# Side-chain changes in a minibinder against a Ramlibacter thermonuclease family protein

The target is a thermonuclease family protein from Ramlibacter.

Target sequence: MPDSITLPERSCSLPARRATCRLLLALLPLLAPPAWAEPRLLRGVVTHVTDGDSIRVRPADGGAPQAVRLRGIDAPEICQRHGRAARSALQERLLHQPVLLRMHGRDSYERLLADVAAPHTPDLGAWLVAQGHAWAAARGPRGRYAAEQALARSEGRGLWAQPRPLAPREFRRRHGRCA

Starting sequence of the 67-residue minibinder: MEELYLSLMKILNATELKEKNREKAEEFINFLVAKYKKLKENGDDSITMEDLIDFFKFYIEHVKKKE

Computed backbone of the complex, before any changes:
């Protein structure tokens, strides 16, 4: 019987097959709620500081630790001059501390790109730049952290104690990645 | 008095902490209030008063565990 052969391949309920398919299509918008449209905050504890702009955070909800890059800054590479000092300064302030992350997506290495607030430091990016531990990533006098960078530079803080500090992007182009 | 400041102080005053940690928590309250004022001055609604209150509660729990 030909109908017997085709029934297993079309295991939809026969009486409702077309109406069922239309109901499933009507439900698709409900199955894709825009979680990506919400402001994304994450509370957690810093478990590791990789370098002056990269940390790992264990979420408060008990999820796996997340790799996080601080948005809007570029710290010296770990093998670059001042790189270890920048990491040490961040580690002293953040390691094992509770933090609030404002997440802005992921970078090209799948790290969470975030603004970071910590106890006594409401904007870690601003603090790092103002202390001369990182460059402001945006250029120009109205860029994010431009005022903090101008302050650090005028006072010779951190990396600005060098007479001609090399930007991390140029360091990477000349010397490659740290081993 | 700011509504955020009063809310955070209420949480702190309901919490028994060692004196040094209470002093640190008071400093943290002042930083959170200042952060909120800057957000409002800039028209930045990405972090609400409730978000900062929740973060302070998380901080307090973390400090209590370490005592």
């Amino acid at each position: 019987m030909p109908d017997s052969i085709t029934l297993p391949e079309r295991s939809c309920s026969l009486p409702a097959r077309r109406a069922t398919c239309r109901l499933l299509l009507a439900l698709l918008p409900l199955l894709a709620p825009p979680a990506w449209a919400e402001p994304r905050l994450l509370r957690g504890v810093v478990t590791h500081v990789t370098d002056g702009d990269s940390i790992r955070v264990r979420p408060a909800d008990g999820g796996a630790p997340q790799a996080v890059r601080l948005r809007g800054i570029d710290a010296p590479e770990i093998c670059q001059r001042h790189g270890r000092a920048a990491r040490s300064a961040l580690q002293e302030r953040l390691l094992h501390q509770p933090v609030l992350l404002r997440m802005h997506g992921r970078d090209s290495y799948e790290r969470l790109l975030a603004d970071v607030a910590a106890p006594h430091t409401p904007d870690l990016g601003a603090w790092l730049v103002a202390q001369g531990h990182a460059w402001a990533a945006a250029r120009g006098p109205r860029g994010r952290y431009a005022a903090e960078q101008a302050l650090a530079r005028s006072e010779g803080r951190g990396l600005w104690a060098q007479p001609r500090p090399l930007a991390p992007r140029e360091f990477r182009r000349r010397h490659g990645r740290c081993a | 008095m700011e509504e955020l400041y009063l809310s955070l102080m209420k949480i702190l005053n309901a919490t028994e902490l060692k004196e040094k940690n209470r002093e640190k928590a008071e400093e943290f309250i002042n930083f959170l209030v200042a952060k909120y004022k800057k957000l409002k001055e800039n028209g930045d609604d990405s972090i609400t008063m409730e978000d900062l209150i929740d973060f302070f509660k998380f901080y307090i729990e973390h400090v209590k565990k370490k005592e």

All structures and rankings here express how a predictive model sees the interface, and none comes from an experiment.

## D54S/F55L/F58L

With the starting design as the baseline, the first variant shortens three side chains on the binder's third helix. Asp54 only grazes the target's Arg43. Phe55 rests on the target strand carrying Pro98, Val99 and Leu100, and Phe58 lies against the target's Arg43, Gly44, Val45, Ala60 and Pro98.

The variant ranks worse and is set aside. The binder adopts a different pose, with Leu55 against the target's Pro98, Ala117, Ala118 and Pro119, Leu58 against its Pro122, and Ser54 without a lasting partner. Leucine is hydrophobic but lacks the broad face of a ring, which may be needed to hold the helix on the strands. The effects of the three changes cannot, however, be separated.

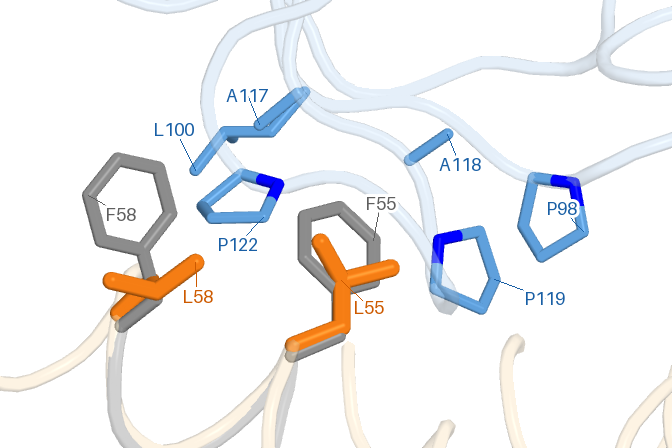
F55L and F58L near target Pro98, Leu100, Ala117 to Pro119 and Pro122, with the old binder laid onto the new pose, old side chains in gray, new ones in orange and target residues in blue. In every panel, a dashed line is a polar contact in that particular model; only those that persist from model to model count as bonds in the text.

## L52M

Leu52, also on the binder's third helix, makes only marginal contact with the target's Leu100. Methionine replaces it with a longer, unbranched hydrophobic side chain.

This design ranks far worse, so leucine stays. Met52 has no persistent contact with the target, and so small a difference does not explain the size of the drop. Leucine may help to support the helix within the binder's own fold.

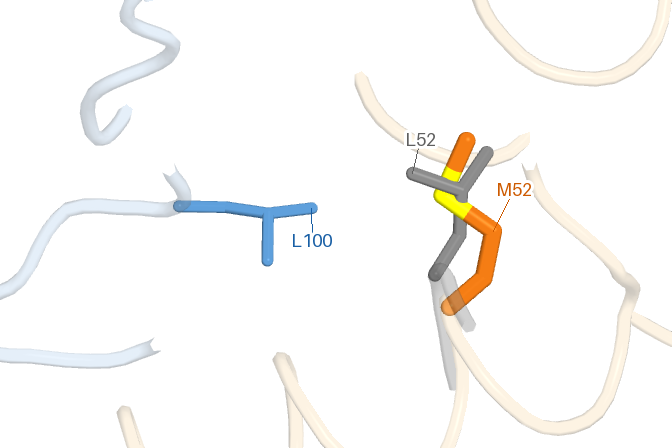
L52M beside the target's Leu100.

## H62R

The binder's His62, toward the end of the third helix, becomes arginine. The histidine sits against the target's Val45 and Pro98 and forms a hydrogen bond to the backbone of its His96.

The result is a far worse ranking, and the baseline stands. Arg62 still meets Val45 and Pro98, and binder Phe31 gains contact with target Pro122, but the hydrogen bond is gone. A compact imidazole ring probably suits this site because it can cover nonpolar residues while placing a polar atom beside the backbone.

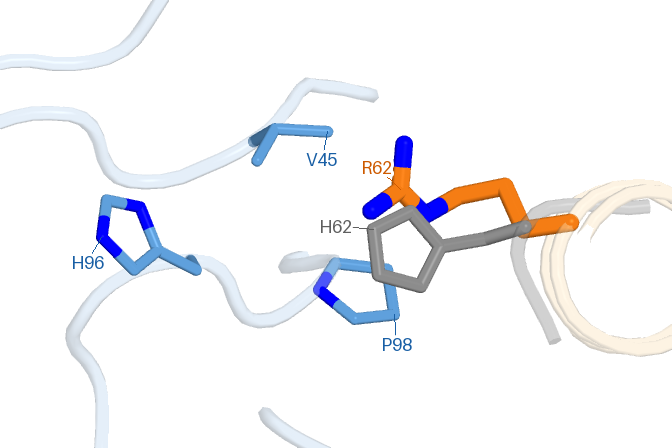
H62R with the target's Val45, His96 and Pro98.

## E16D

Glu16 lies in a binder loop and has no regular partner on the target. Aspartate keeps its negative charge on a side chain one carbon shorter.

The ranking is essentially unchanged, and the change is not adopted. Asp16 also stays clear of the target, consistent with a conservative substitution outside the interface.

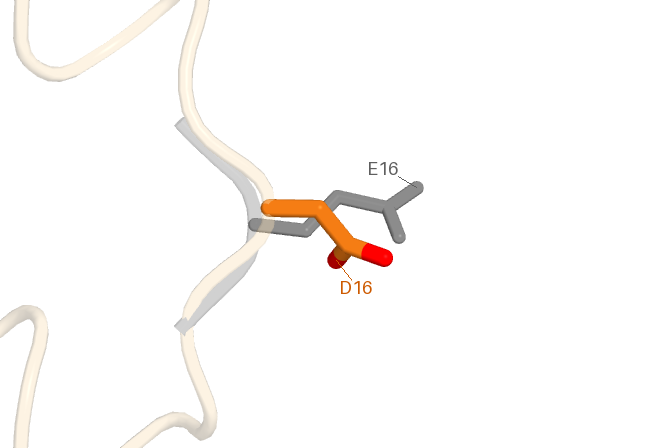
E16D, with no target residue near enough to be drawn.

## F55M

Here the binder's Phe55 alone is changed, to methionine. In the baseline its ring covers the target's Pro98, Val99 and Leu100.

Methionine ranks far worse and is discarded. The binder can no longer be placed reliably on the target, so there are no new contacts to interpret. Hydrophobic character alone seems insufficient at this position, where a flexible chain may be a poor substitute for a flat, rigid ring.

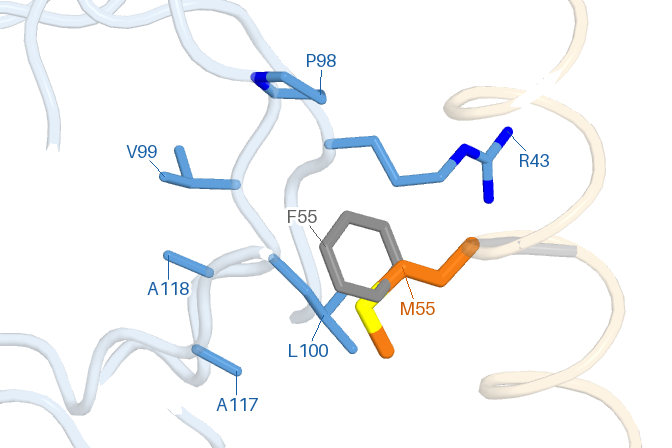
F55M, with the variant laid onto the earlier design's pose, among target Arg43, Pro98, Val99, Leu100, Ala117 and Ala118.

## F55Y

Tyrosine at binder position 55 adds a hydroxyl to the ring that lies over target Pro98, Val99 and Leu100.

Relative to the baseline, this ranks worse, and Phe55 is retained. The pose shifts so that Tyr55 meets the target's Ala117 and Pro122 and hydrogen-bonds to the backbone of its Ala118. Binder Asp51 leaves target Leu41 for a salt bridge with Arg102, while binder Asp54 moves onto Leu41. On the binder's second helix, Phe28 and Phe31 lose their contacts with target Pro119 and His120, respectively. The hydroxyl's need for a polar partner plausibly draws the ring off its nonpolar patch.

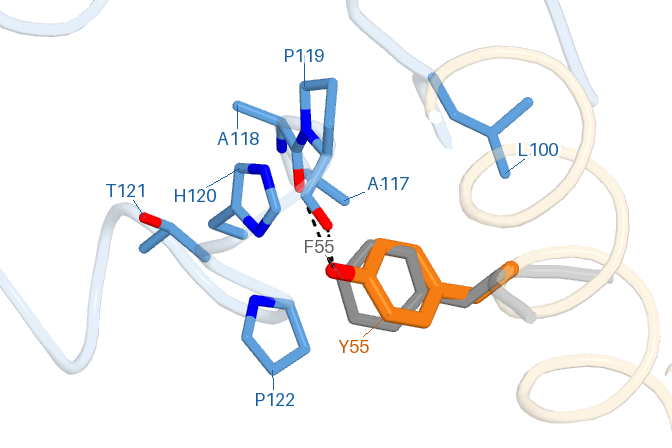
F55Y, with the old binder laid onto the new pose, near target Leu100 and Ala117 to Pro122.

## F31Y/I47K/H62A

These changes fall in three parts of the binder. Phe31 on the second helix contacts target His120, and Ile47 in a loop leans on target Arg102. His62 on the third helix touches target Val45 and Pro98 and bonds to the His96 backbone.

The combination ranks far worse and is dropped. No dependable pose emerges. Lysine could be repelled by Arg102, alanine cannot supply the histidine's side-chain hydrogen bond, and tyrosine adds a polar group beside the target loop. Any of these might contribute.

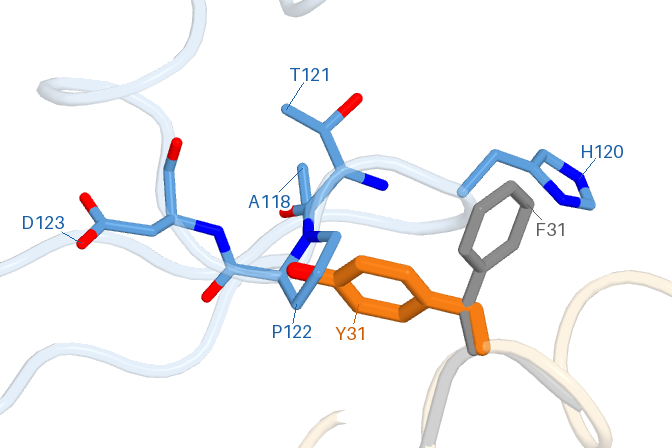
F31Y, with the variant laid onto the earlier design's pose, near target Ala118 and His120 to Asp123.

## K20E/F28A/K35M

All three changes lie on the binder's second helix. Lys20 has no sustained contact with the target, Phe28 touches target Pro119, and Lys35 lies along target Pro122 and hydrogen-bonds to its backbone.

The variant ranks far better and becomes the baseline. Ala28 still reaches Pro119 despite its small size. Met35 gives up the hydrogen bond but contacts target Ala117 as well as Pro122, while Glu20 remains outside the interface. Elsewhere, binder Phe31 gains target Pro122, and binder Phe55 gains target Arg43 and Pro119.

Less bulk at position 28 and a nonpolar chain at 35 may let the helix settle more closely against the target loop. Glu20 could also act indirectly, so the gain belongs to the set as a whole.

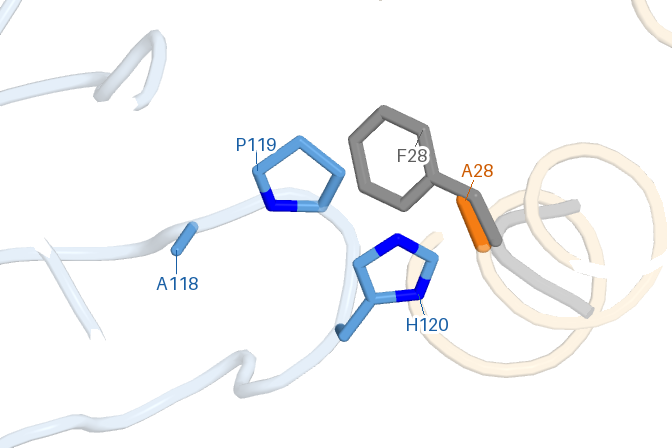
F28A beside the target's Ala118, Pro119 and His120.

## A28F/F31M/M35H

This variant restores phenylalanine at binder position 28 and alters two neighbors on the same helical face. In the new baseline, Ala28 touches target Pro119, Phe31 covers target His120 and Pro122, and Met35 meets target Ala117 and Pro122.

Together the changes rank worse, and none is kept. Phe28 spreads over target Ala118, Pro119 and His120, Met31 keeps the partners of Phe31, and His35 retains only Pro122. On the third helix, Phe55 exchanges target Arg43 and Pro119 for Ala117 and Ala118, and Phe58 loses target Val45. Wider contact at position 28 may come at the expense of the third helix's fit, though the other changes could equally be responsible.

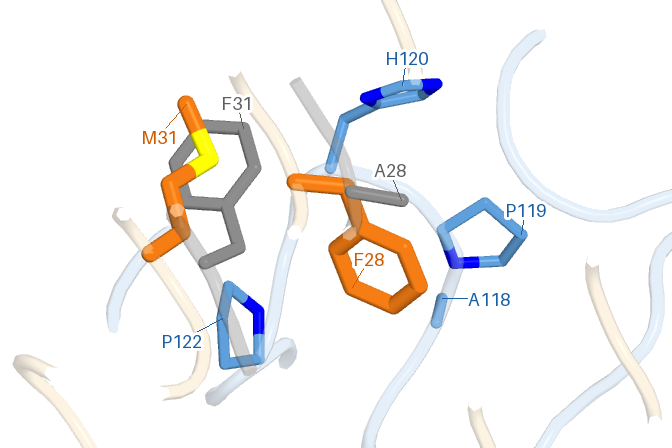
F31M and A28F with the target's Ala118, Pro119, His120 and Pro122.

## K24L/F55M/Y59F

Lys24, on the binder's second helix, lies against target His120. On the third helix, Phe55 now spans target Arg43, Pro98, Val99, Leu100 and Pro119, and Tyr59 contacts both of those prolines. The changes remove a charge, a ring and a hydroxyl, respectively.

A far worse ranking leaves the baseline in place. The binder's position on the target is too uncertain to assign contacts. F55M is a likely contributor, given its earlier effect alone, but the roles of K24L and Y59F are unresolved.

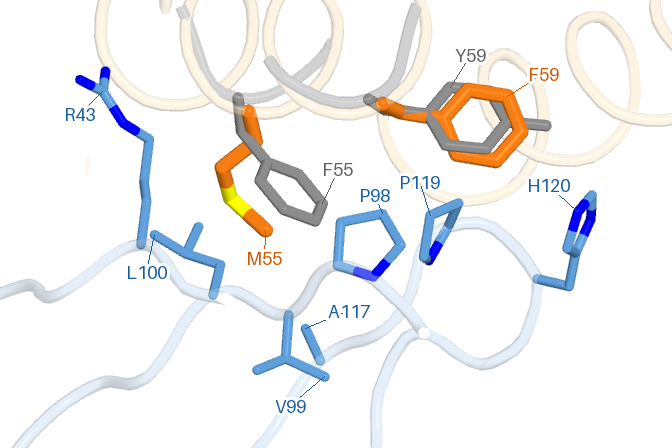
F55M and Y59F, with the variant laid onto the earlier design's pose, near target Arg43, Pro98 to Leu100, Ala117, Pro119 and His120.

## F31T

The binder's Phe31 faces His120 and Pro122 of the target loop from the second helix. Threonine replaces its ring with a small, branched side chain bearing a methyl and a hydroxyl.

This change ranks better and is carried forward into the baseline. Thr31 keeps the ring's partners and also reaches target Pro119. Binder Lys24 gains a backbone hydrogen bond with His120, binder Ala28 comes into contact with the same histidine, and binder Phe55 adds target Ala118.

Because the change is made alone, the improvement can be assigned to it. The gains at neighboring positions suggest that a smaller side chain lets the helix and the target loop approach more closely.

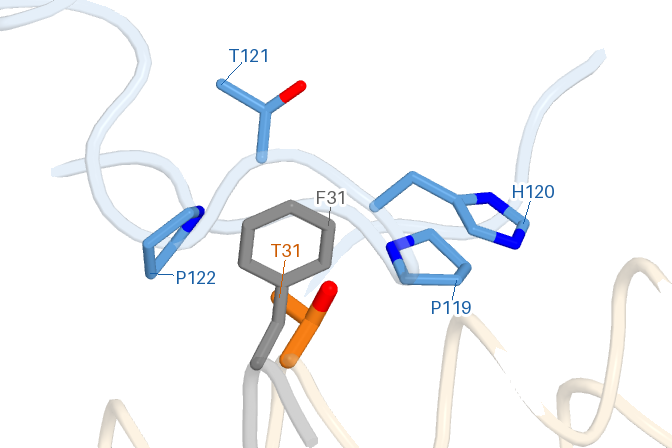
F31T against the target's Pro119, His120, Thr121 and Pro122.

## K24T

The binder's Lys24, now linked to target His120 by a backbone hydrogen bond, is changed to the shorter, uncharged threonine.

The variant ranks about level with the baseline, which is kept. Thr24 preserves the bond and also nestles against His120, and binder Ala28 gains its own backbone hydrogen bond with that residue. These additions bring no clear benefit, perhaps because the histidine is already adequately held.

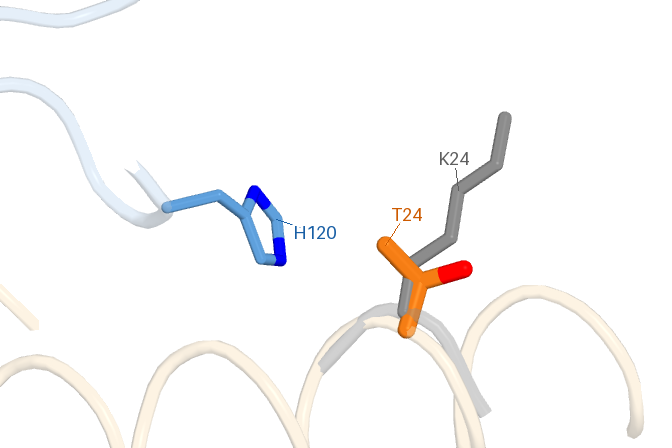
K24T beside the target's His120.

## E27Y

Glu27, on the binder's second helix, only brushes target His120. Tyrosine exchanges its negative charge for an aromatic ring.

The ranking hardly moves, and Glu27 stays. Tyr27 rests against His120, but binder Ala28 loses its contact there. One interaction appears to replace another with little net effect.

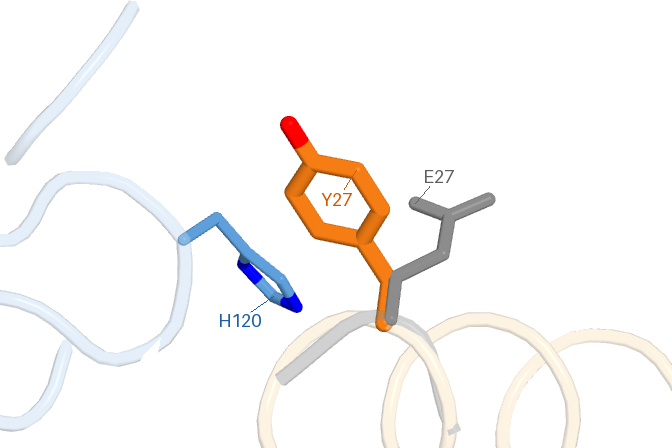
E27Y beside the target's His120.

## K24N

Asparagine, a short and neutral amide, replaces the binder's Lys24, whose link to the target is the backbone hydrogen bond with His120.

This design ranks about the same and is not taken forward. Asn24 maintains the bond. Since lysine, threonine and asparagine all support it, the interaction probably depends more on where the helix sits than on side-chain length or charge.

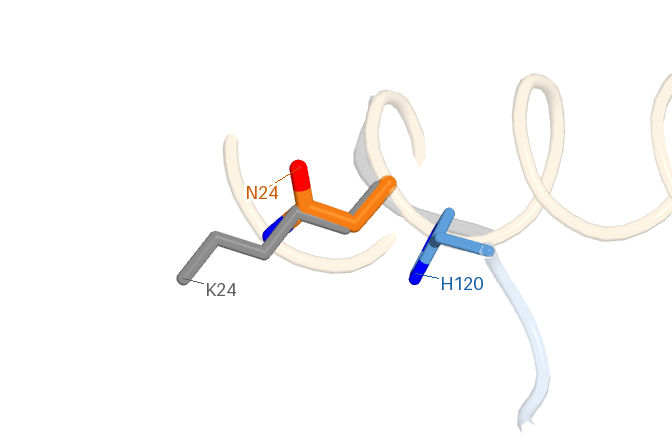
K24N beside the target's His120.

## F58Y

Phe58, on the binder's third helix, lies across target Arg43, Gly44, Val45, Ala60 and Pro98. Tyrosine adds a hydroxyl to the tip of this ring.

The two designs rank about equally, so Phe58 remains. Tyr58 keeps the same partners, and binder Asp54 gains a backbone hydrogen bond with target Arg43. Unlike position 55, this site seems able to accommodate a hydroxyl without displacing the ring.

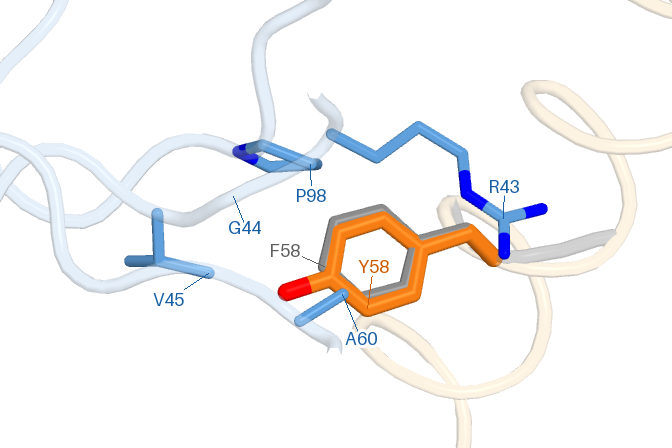
F58Y among the target's Arg43, Gly44, Val45, Ala60 and Pro98.

## F55M on the K20E/F28A/F31T/K35M baseline

Methionine again replaces the binder's Phe55, this time with all the retained second-helix changes present. Here the ring contacts target Arg43, Pro98, Val99, Leu100, Ala118 and Pro119.

The variant ranks far worse and is rejected. Met55 reaches Val99, Leu100, Ala118 and Pro119 but misses Arg43 and Pro98, and binder Ile47 loses contact with target Leu41. Methionine apparently cannot cover the full width of the patch, and the revised second helix does not compensate.

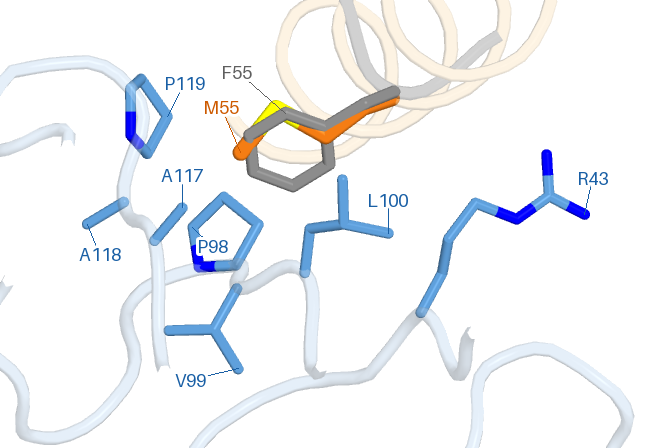
F55M among the target's Arg43, Pro98 to Leu100 and Ala117 to Pro119.

## The final design: K20E/F28A/F31T/K35M

The best design overall combines K20E/F28A/K35M with F31T, all on the second helix. It ranks far better than the starting design, and its interface is predicted with confidence.

Final sequence: MEELYLSLMKILNATELKEENREKAEEAINTLVAMYKKLKENGDDSITMEDLIDFFKFYIEHVKKKE

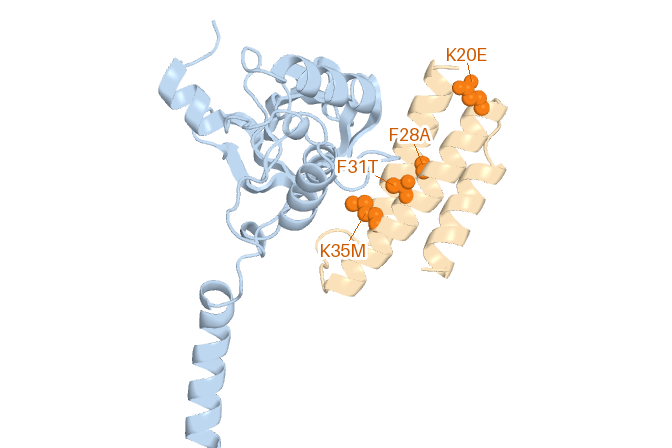
The whole final complex, with the target in pale blue, the binder in pale orange and the side chains that differ from the start as orange spheres.

Against this target, the predictions favor aromatic side chains on the binder's third helix, laid over the strands around target Val45 and Pro98. Position 55 prefers phenylalanine, with tyrosine ranking worse and methionine far worse, whereas position 58 accepts either phenylalanine or tyrosine. Histidine, which bonds to the target's His96 backbone, is favored over arginine at 62. Leucine is favored over methionine at 52, despite its slight contact. Binder Tyr59 meets target Pro98, Pro119 and His120, but is never varied alone.

On the second helix, facing the target loop from Ala118 to Pro122, the predictions favor smaller side chains at the center of the contact. Threonine at 31 has direct support, while alanine at 28 and the nonpolar methionine at 35 are supported only as a group with Glu20. Position 24 tolerates lysine, threonine or asparagine, and position 27 glutamate or tyrosine.

The binder loop between these helices completes the modelled interface. Its Asp44 forms a salt bridge with target Arg102, its Ser46 hydrogen-bonds to that arginine and touches target Pro39, and its Ile47 lies against target Leu41, Leu100 and Arg102. Nearby, binder Asp51 also meets Leu41. These contacts suggest keeping acidic, polar and hydrophobic partners around Arg102, although no variant isolates them. Above all, the predictions argue against replacing Phe55, giving up the His62 hydrogen bond, or restoring the bulky ring at position 31.